# Side chain by side chain: a minibinder for a Nocardia DUF4254 protein

The target was a DUF4254 domain-containing protein from Nocardia, possibly a single domain of it: MYAPQRDGVDRPSAGTAVAHRPDRRTSADRRWSDGPAPLLPDWHELLAAFLGHIGDQPGDHPVTRWARALAELHLERRDDPPHTAEIDRRRGELVARIDGWVATHTVSRPSAGSLGAAVDAMAAAQVRAAHLLRSVESVSDERVHSAWFLLASLADGWTDLVQQRTGVRWSRPAHDG

The starting binder was a three-helix protein of 63 residues: MKDYIEYLKETLKEIKELIDKDPEALPSYRKFIRKMIEDEDFVEDVYKDEDFRELVEEVRKRR

Modelled complex:
Amino acid sequence: MYAPQRDGVDRPSAGTAVAHRPDRRTSADRRWSDGPAPLLPDWHELLAAFLGHIGDQPGDHPVTRWARALAELHLERRDDPPHTAEIDRRRGELVARIDGWVATHTVSRPSAGSLGAAVDAMAAAQVRAAHLLRSVESVSDERVHSAWFLLASLADGWTDLVQQRTGVRWSRPAHDG
Amino acid sequence: MKDYIEYLKETLKEIKELIDKDPEALPSYRKFIRKMIEDEDFVEDVYKDEDFRELVEEVRKRR
Repeated sequence: MYAPQRDGVDRPSAGTAVAHRPDRRTSADRRWSDGPAPLLPDWHELLAAFLGHIGDQPGDHPVTRWARALAELHLERRDDPPHTAEIDRRRGELVARIDGWVATHTVSRPSAGSLGAAVDAMAAAQVRAAHLLRSVESVSDERVHSAWFLLASLADGWTDLVQQRTGVRWSRPAHDG
Repeated sequence: MKDYIEYLKETLKEIKELIDKDPEALPSYRKFIRKMIEDEDFVEDVYKDEDFRELVEEVRKRR
């Protein structure tokens, strides 16, 4: 037993997933996935942050909070063209914060990709897709299709990058859809 | 259940309303909706609402 007790032990952390075994994950027998809690937010959490629904509480995951801030910057970028250089510098700072947090808090798997850049790209794509959803009257507009297809493609990329970085698999075989 | 699931259902509802008004909109959103329903927690919650079940089944008709 190597993990010496820290503060977290004050609570009955023995059940923290591992300690002892009476493993009755009773309702778990009907659960879809039983993997460990992910160290990074999944795409659905990021999407909720981009939309402004979460990411404003101190207890939210830091990457989720920075994702929300990135989406806010992309909205400002649309509304304030003369200041795009300053807004882009602030985006670069948030990207660096995400990459720094990932480097500090995840078990290393070599990765050449910047997860912060991936979050930034998804935030931009979400802001544009949402704008087109509400501003274009023709539902067959090619720009709408391209924007929503790109957003979904970037979401696939995020899933892959997180799996590469952390080893967490989000059970694609289980959903088969 | 994660708190953000209810918020994401609002996004899905907005898209569903567009598709209900004009089914020609569905191809533009199909891949995105498929990404949303890859999460089993999300799809289980979505299936509780009859309004969304038909959309999910339509999106899953291959493609």

The site was largely helical. The target's Trp43, Leu47, Leu133 and Trp148 offered hydrophobic surface to the binder's first two helices. Around them lay the target's His44, the loop residues His53, Ile54 and Val139, and the charged Arg134 and Asp156.

Nothing here was measured: every structure and outcome is a computed prediction. Each candidate was made from, and compared with, the best design so far, called the incumbent.

## 1. E14D + K35Q

The modelled interface after E14D + K35Q was plausibly less stable. Binder Glu14 had lain against the target's Leu133 and formed a salt bridge with its Arg134; the shorter Asp only grazed Leu133. Binder Gln35 traded lysine's salt bridge to target Asp156 for hydrogen bonds to that residue and the Ala152 backbone. Either loss could have mattered, and the starting design stayed.

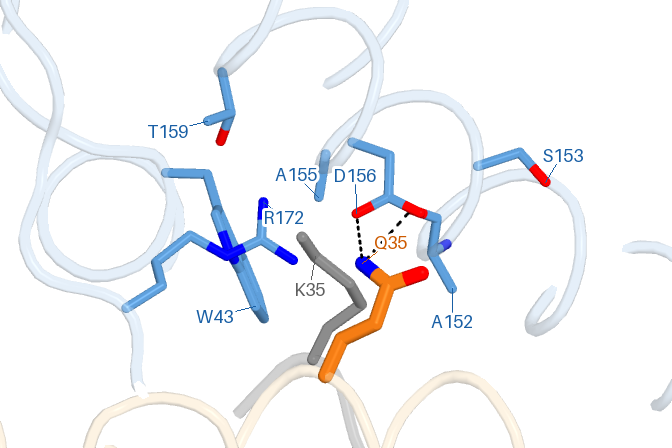
K35Q near target Trp43, Ala152 and Asp156, with the old side chain gray, the new one orange and target residues blue. These views use one predicted model apiece and draw its polar contacts as dashes; the text counts only contacts that most of the models share.

## 2. D22N + S28N

The D22N + S28N variant was expected to bind more strongly than the incumbent. Binder residue 22, in a loop, touched target Val139 both before and after. On helix 2, Asn28 kept serine's contact with target His145, reached Val144 and hydrogen-bonded to the Val139 backbone. An amide suits an exposed loop backbone, making this the likelier source of the gain. Both substitutions were carried forward.

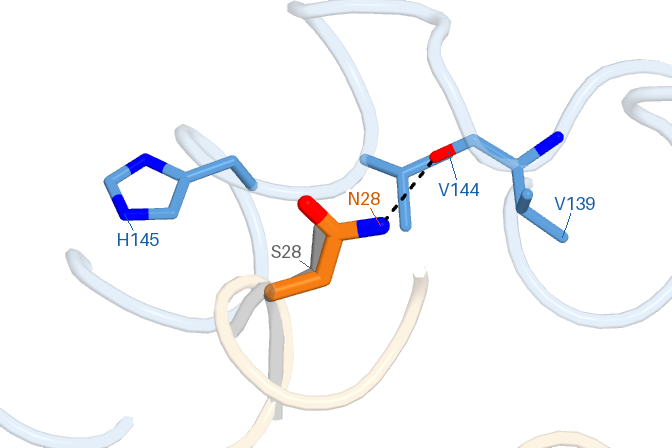
S28N beside target Val139, Val144 and His145.

## 3. Y4F + E38P

Y4F + E38P likely made a far poorer binder, and no reliable complex could be modelled. Binder Tyr4 had rested on the target's His44 and Ala48, while binder Glu38 sat near the like-charged target Asp156. Phenylalanine removes only a hydroxyl, whereas proline removes a backbone hydrogen-bond donor and may have distorted helix 2. The pair was dropped.

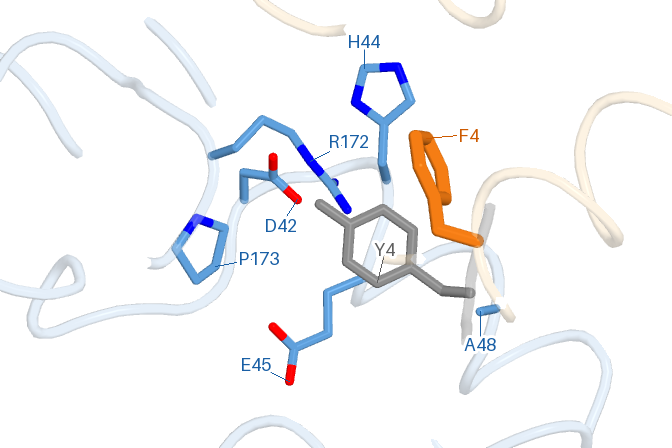
Y4F near target His44, Glu45 and Ala48, with the variant laid onto the earlier pose.

## 4. M1W + D39W

M1W + D39W was predicted to reduce affinity greatly. Binder Trp1 reached the target's Glu45, Ala48 and Ile54, where methionine had made no lasting contact. Binder Trp39 kept aspartate's contact with target His44 and removed a like-charge pairing with Asp42. However, the binder moved, and its Leu8 lost His44. The bulky rings may have unsettled the existing fit, and neither was kept.

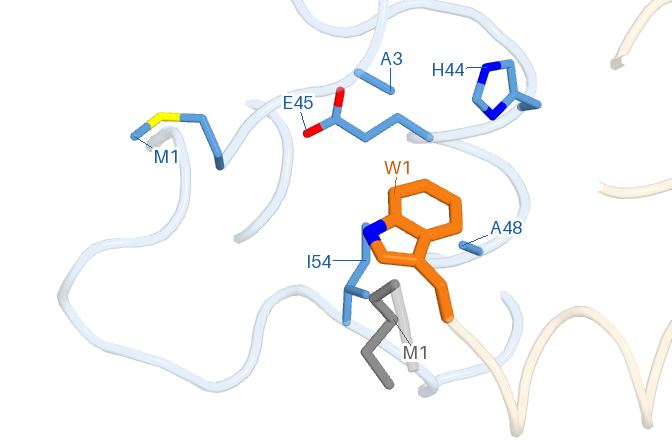
M1W near target Glu45, Ala48 and Ile54, with the old binder laid onto the new pose.

## 5. L18T + F32I

With L18T + F32I, the binder was predicted to bind less avidly. Binder Leu18 had touched target Val139, which Thr only brushed. Binder Phe32 had nestled among the target's Trp43, Leu47, Trp148 and Leu151; Ile lost Leu47 and gained Ala152 as the binder repositioned. A smaller, branched side chain probably filled this hydrophobic patch less well. The incumbent stood.

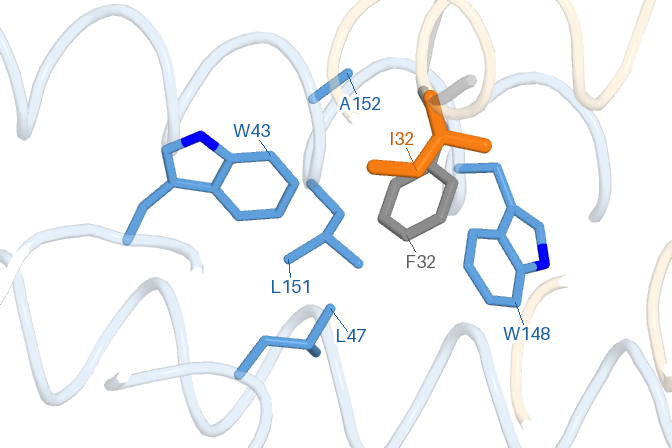
F32I among target Trp43, Leu47, Trp148, Leu151 and Ala152.

## 6. E10D + D41P

The predicted interface after E10D + D41P was plausibly far less stable, and no dependable binding arrangement emerged. Binder Glu10 had only skimmed target His53, and binder Asp41 had no persistent contact, so the contacts did not explain the result. Aspartate and proline are both poor helix formers and may have disturbed the fold. Both were discarded.

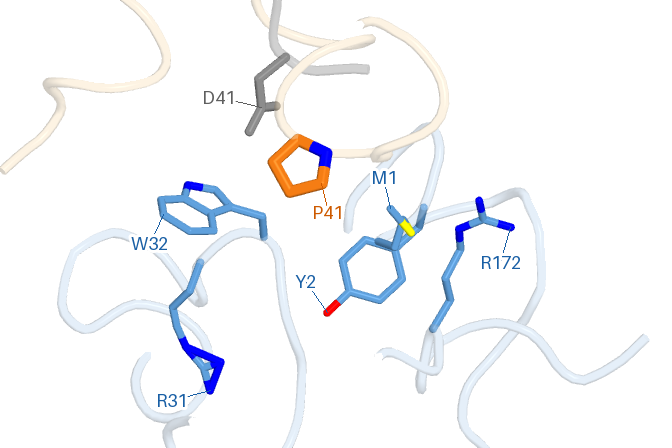
D41P with target Arg31, Trp32 and Arg172.

## 7. Y7S + N28Y

The Y7S + N28Y variant was expected to bind much more weakly. Binder Ser7 hydrogen-bonded to target His53 and touched Ala48, but lost tyrosine's contact with Ile54. Binder Tyr28 retained only target His145, giving up Val144 and the bond to the Val139 backbone, and neighbouring Tyr29 also lost Val144. The ring may have been too large for that corner. The incumbent remained.

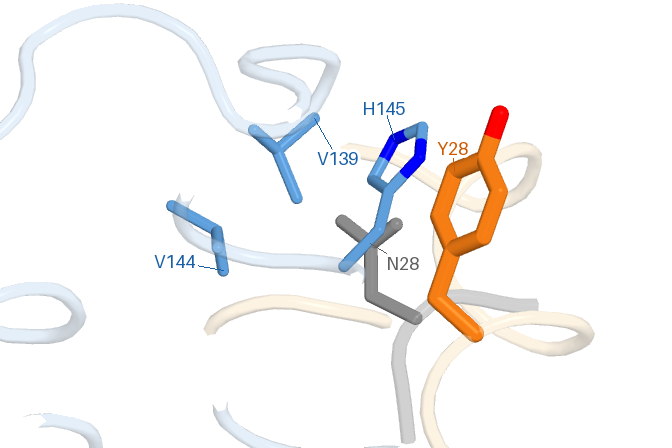
N28Y beside target Val139, Val144 and His145.

## 8. Y4R + L8K

Y4R + L8K gave what was predicted to be a poorer binder. Binder Arg4 formed a salt bridge with target Asp42 and Lys8 hydrogen-bonded to His44, but both lost target Ala48, and residue 8 also lost Leu47. The binder settled differently, gaining contacts through its Asp3 and Tyr7 while its Phe32 and Met36 left target Trp43. The polar bonds apparently did not repay the lost hydrophobic packing, and the pair was set aside.

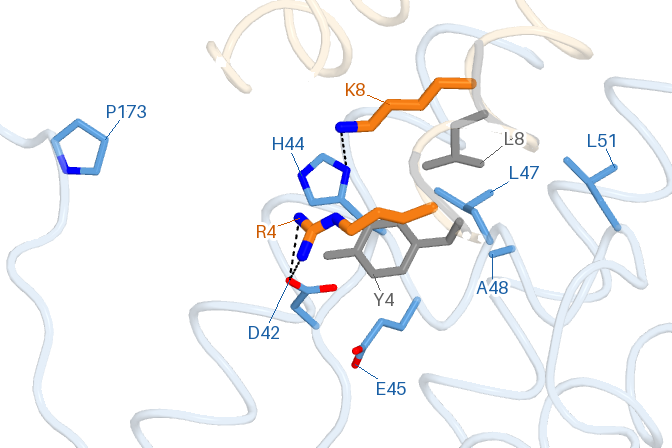
Y4R + L8K near target Asp42, His44, Leu47 and Ala48.

## 9. N28L + D39G

N28L + D39G was expected to reduce affinity sharply, with no trustworthy placement of the binder. Leucine could not supply the side-chain hydrogen bond from binder Asn28 to target Val139. Glycine removed the side chain that binder Asp39 had laid against target His44 and may have loosened the loop. Their shares of the loss were unclear, and neither was retained.

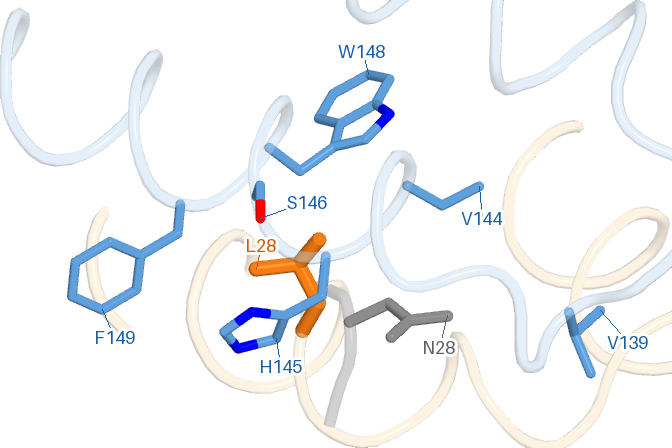
N28L near target Val139, Val144 and His145, with the variant laid onto the earlier pose.

## 10. T11Y + L18V

With T11Y + L18V, the binder was predicted to bind more avidly. On helix 1, Thr11 had scarcely reached target Leu51. Tyrosine lay against the target's Leu47, Leu51, Gln126 and Trp148 and hydrogen-bonded to Gln126, suggesting an underfilled hydrophobic space with a polar rim. The binder adjusted its position, and its Val18 met target Leu133 where leucine had met Val139. This pair became part of the incumbent.

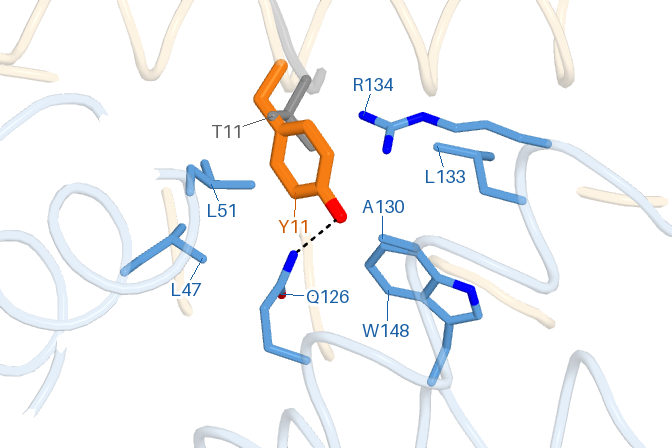
T11Y among target Leu47, Leu51, Gln126 and Trp148.

## 11. I15M + N28S

The modelled interface after I15M + N28S was plausibly much less stable. Binder Met15 kept isoleucine's partners, target Leu133 and Trp148. Binder Ser28 still touched target Val144 and His145 but lost the bond to the Val139 backbone. Elsewhere, the binder's Tyr11, Glu24 and Lys31 lost target Gln126, Val139 and Ser153, respectively. The missing bond probably contributed, though methionine's flexibility could have too. The incumbent was unchanged.

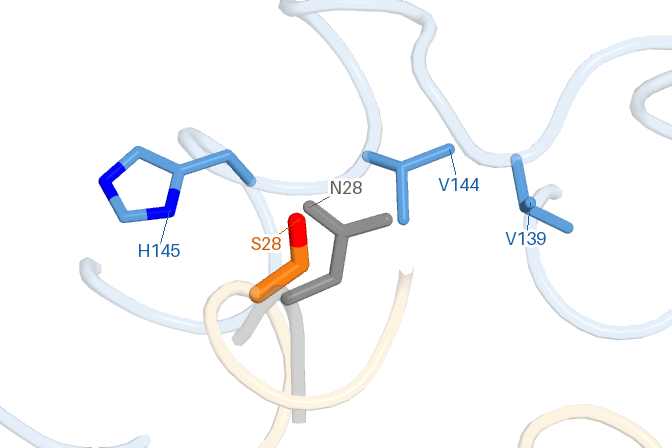
N28S beside target Val139, Val144 and His145.

## 12. E10L + K13W

The E10L + K13W variant was expected to bind on par with the incumbent. Neither helix 1 position engaged the target consistently, before or after. Hydrophobic side chains with no partner to bury against seemingly added nothing, and they were not adopted.

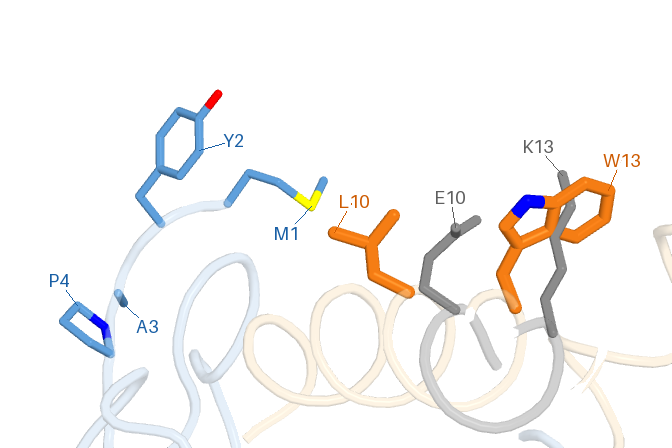
E10L + K13W with target Met1, Tyr2, Ala3 and Pro4.

## 13. E6K + M36L

E6K + M36L left predicted binding about level. Binder residue 6 stayed clear of the target with either charge. Binder Leu36, like methionine, touched target Trp43 and kept a backbone hydrogen bond to His44, so either aliphatic side chain seemed adequate. The incumbent held.

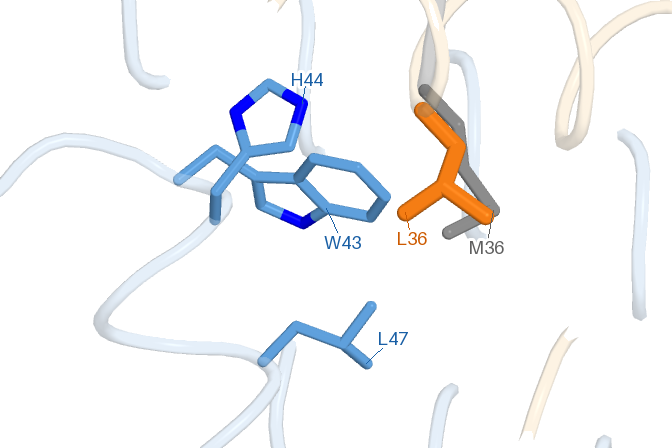
M36L near target Trp43, His44 and Leu47.

## 14. I5F + D45L

I5F + D45L was predicted to enhance affinity. Binder Phe5 reached target His44, which isoleucine had not steadily touched, although binder Lys35 lost its backbone bond to that histidine. Binder residue 45, on helix 3, remained away from the target. The new ring contact may have helped, as may leucine's preference for helices. Both substitutions were carried forward.

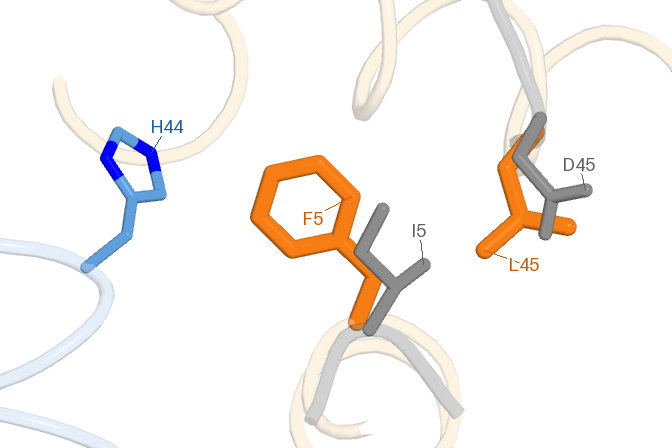
I5F + D45L with target His44.

## 15. E24R + K35M

With E24R + K35M, the binder was expected to bind much as before. Binder Arg24 lost glutamate's contact with target Val139. Binder Met35 kept the target's Trp43, Ala155 and Asp156 and added Ala152, but lost the salt bridge to Asp156 and a hydrogen bond to Thr159. As the binder shifted, its Lys31 also lost its bridge to Asp156, while its Tyr11 gained target Leu47 and its Phe32 gained Ala152. Packing may have offset the lost polar bonds. The pair was not adopted.

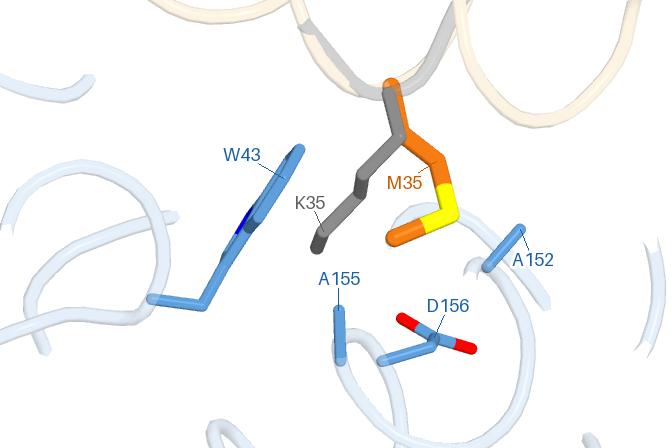
K35M near target Trp43, Ala152, Ala155 and Asp156, with the old binder laid onto the new pose.

## 16. A25F + K31D

The computed interface after A25F + K31D was plausibly as stable as before. Binder Phe25 lost alanine's contact with target Val139, and binder Asn22 also lost touch with that valine. Binder Asp31 only brushed the target's Phe149 and Ala152, without lysine's salt bridge to Asp156. These losses cost surprisingly little, suggesting that the contacts were dispensable. The incumbent stayed.

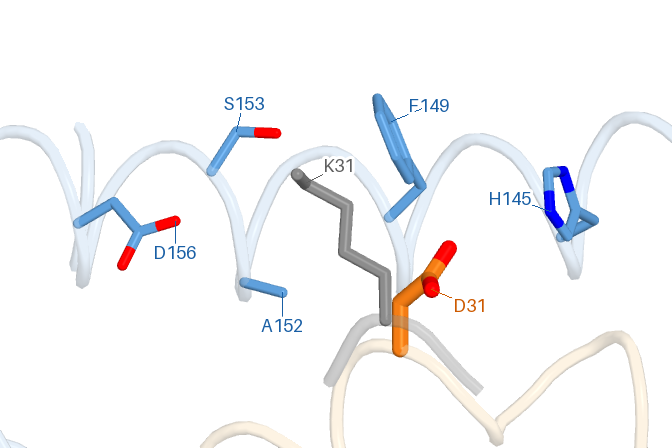
K31D near target Phe149, Ala152, Ser153 and Asp156.

## 17. N28D + Y47E

The N28D + Y47E variant was predicted to bind about as well as the incumbent. Binder Asp28 still touched target Val144 and His145, and hydrogen-bonded to His145 instead of the Val139 backbone. Binder residue 47 had no regular target contact in either form. One hydrogen bond apparently stood in for another, and the incumbent was retained.

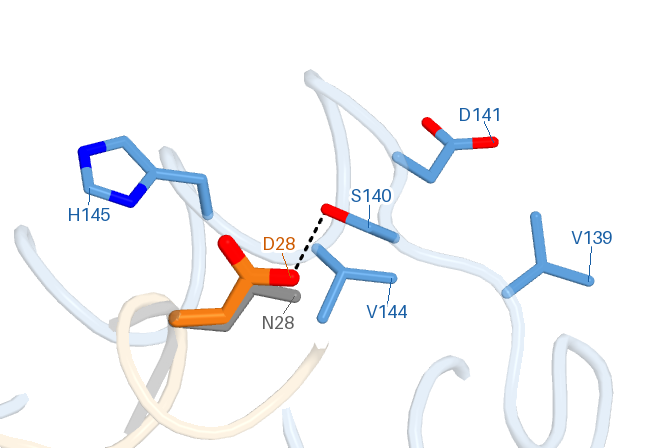
N28D beside target Val139, Val144 and His145.

## 18. E14V + E24D

E14V + E24D was expected to make a poorer binder. Binder Val14 kept target Leu133 but lost the salt bridge to Arg134, while binder Asp24 drew back from target Val139. Since losing that Val139 contact had been tolerated in candidate 15, position 14 was the likelier cause. Neither substitution was kept.

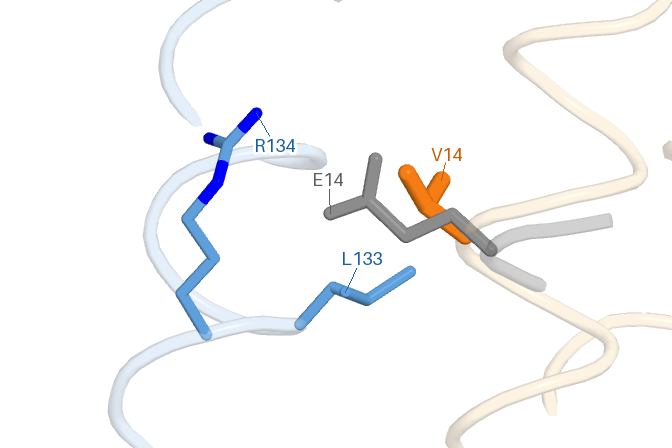
E14V beside target Leu133 and Arg134.

## The resulting design

The best design was candidate 14, carrying I5F + T11Y + L18V + D22N + S28N + D45L. Its interface was modelled with confidence, and it was predicted to bind far better than the start.

Its sequence was: MKDYFEYLKEYLKEIKEVIDKNPEALPNYRKFIRKMIEDEDFVELVYKDEDFRELVEEVRKRR

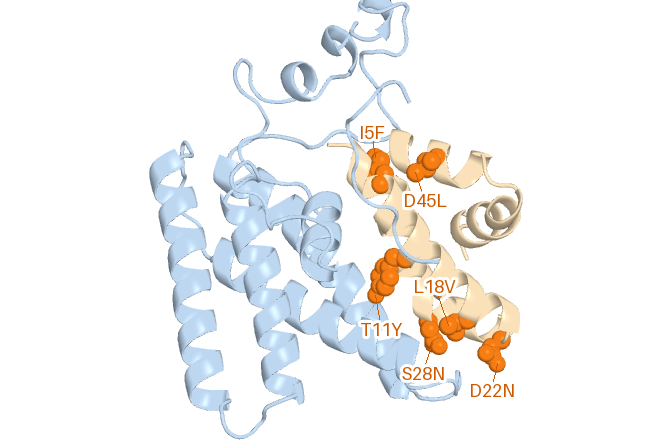
The whole final complex, with the target pale blue, the binder pale orange and side chains that differ from the start as orange spheres.

## What this target wants from a binder

Because substitutions came in pairs, individual preferences remain inferences. The predictions favored a hydrophobic centre, with binder Phe32 against target Trp43, Leu47, Trp148 and Leu151, and binder Ile15 and Tyr29 against Leu133 and Trp148. Binder Tyr11 extended it, pairing a large ring with a hydrogen bond to target Gln126. The binder's Tyr4, Phe5, Tyr7 and Leu8 covered the target surface from His44 to Ile54, and either Met or Leu served at binder position 36.

At the edges, the predictions favored Asn or Asp at binder position 28, hydrogen-bonding to the target's Val139 or His145, and Glu at position 14, long enough to pair with target Arg134. Salt bridges to target Asp156 seemed negotiable, and binder positions 6, 13 and 47 tolerated the changes tried.

The predictions disfavored pairs that put charges at binder positions 4 and 8, shrank Tyr7 or Phe32, removed the hydrogen bond at 28, replaced Asp39 with Trp or Gly, or introduced proline into a helix.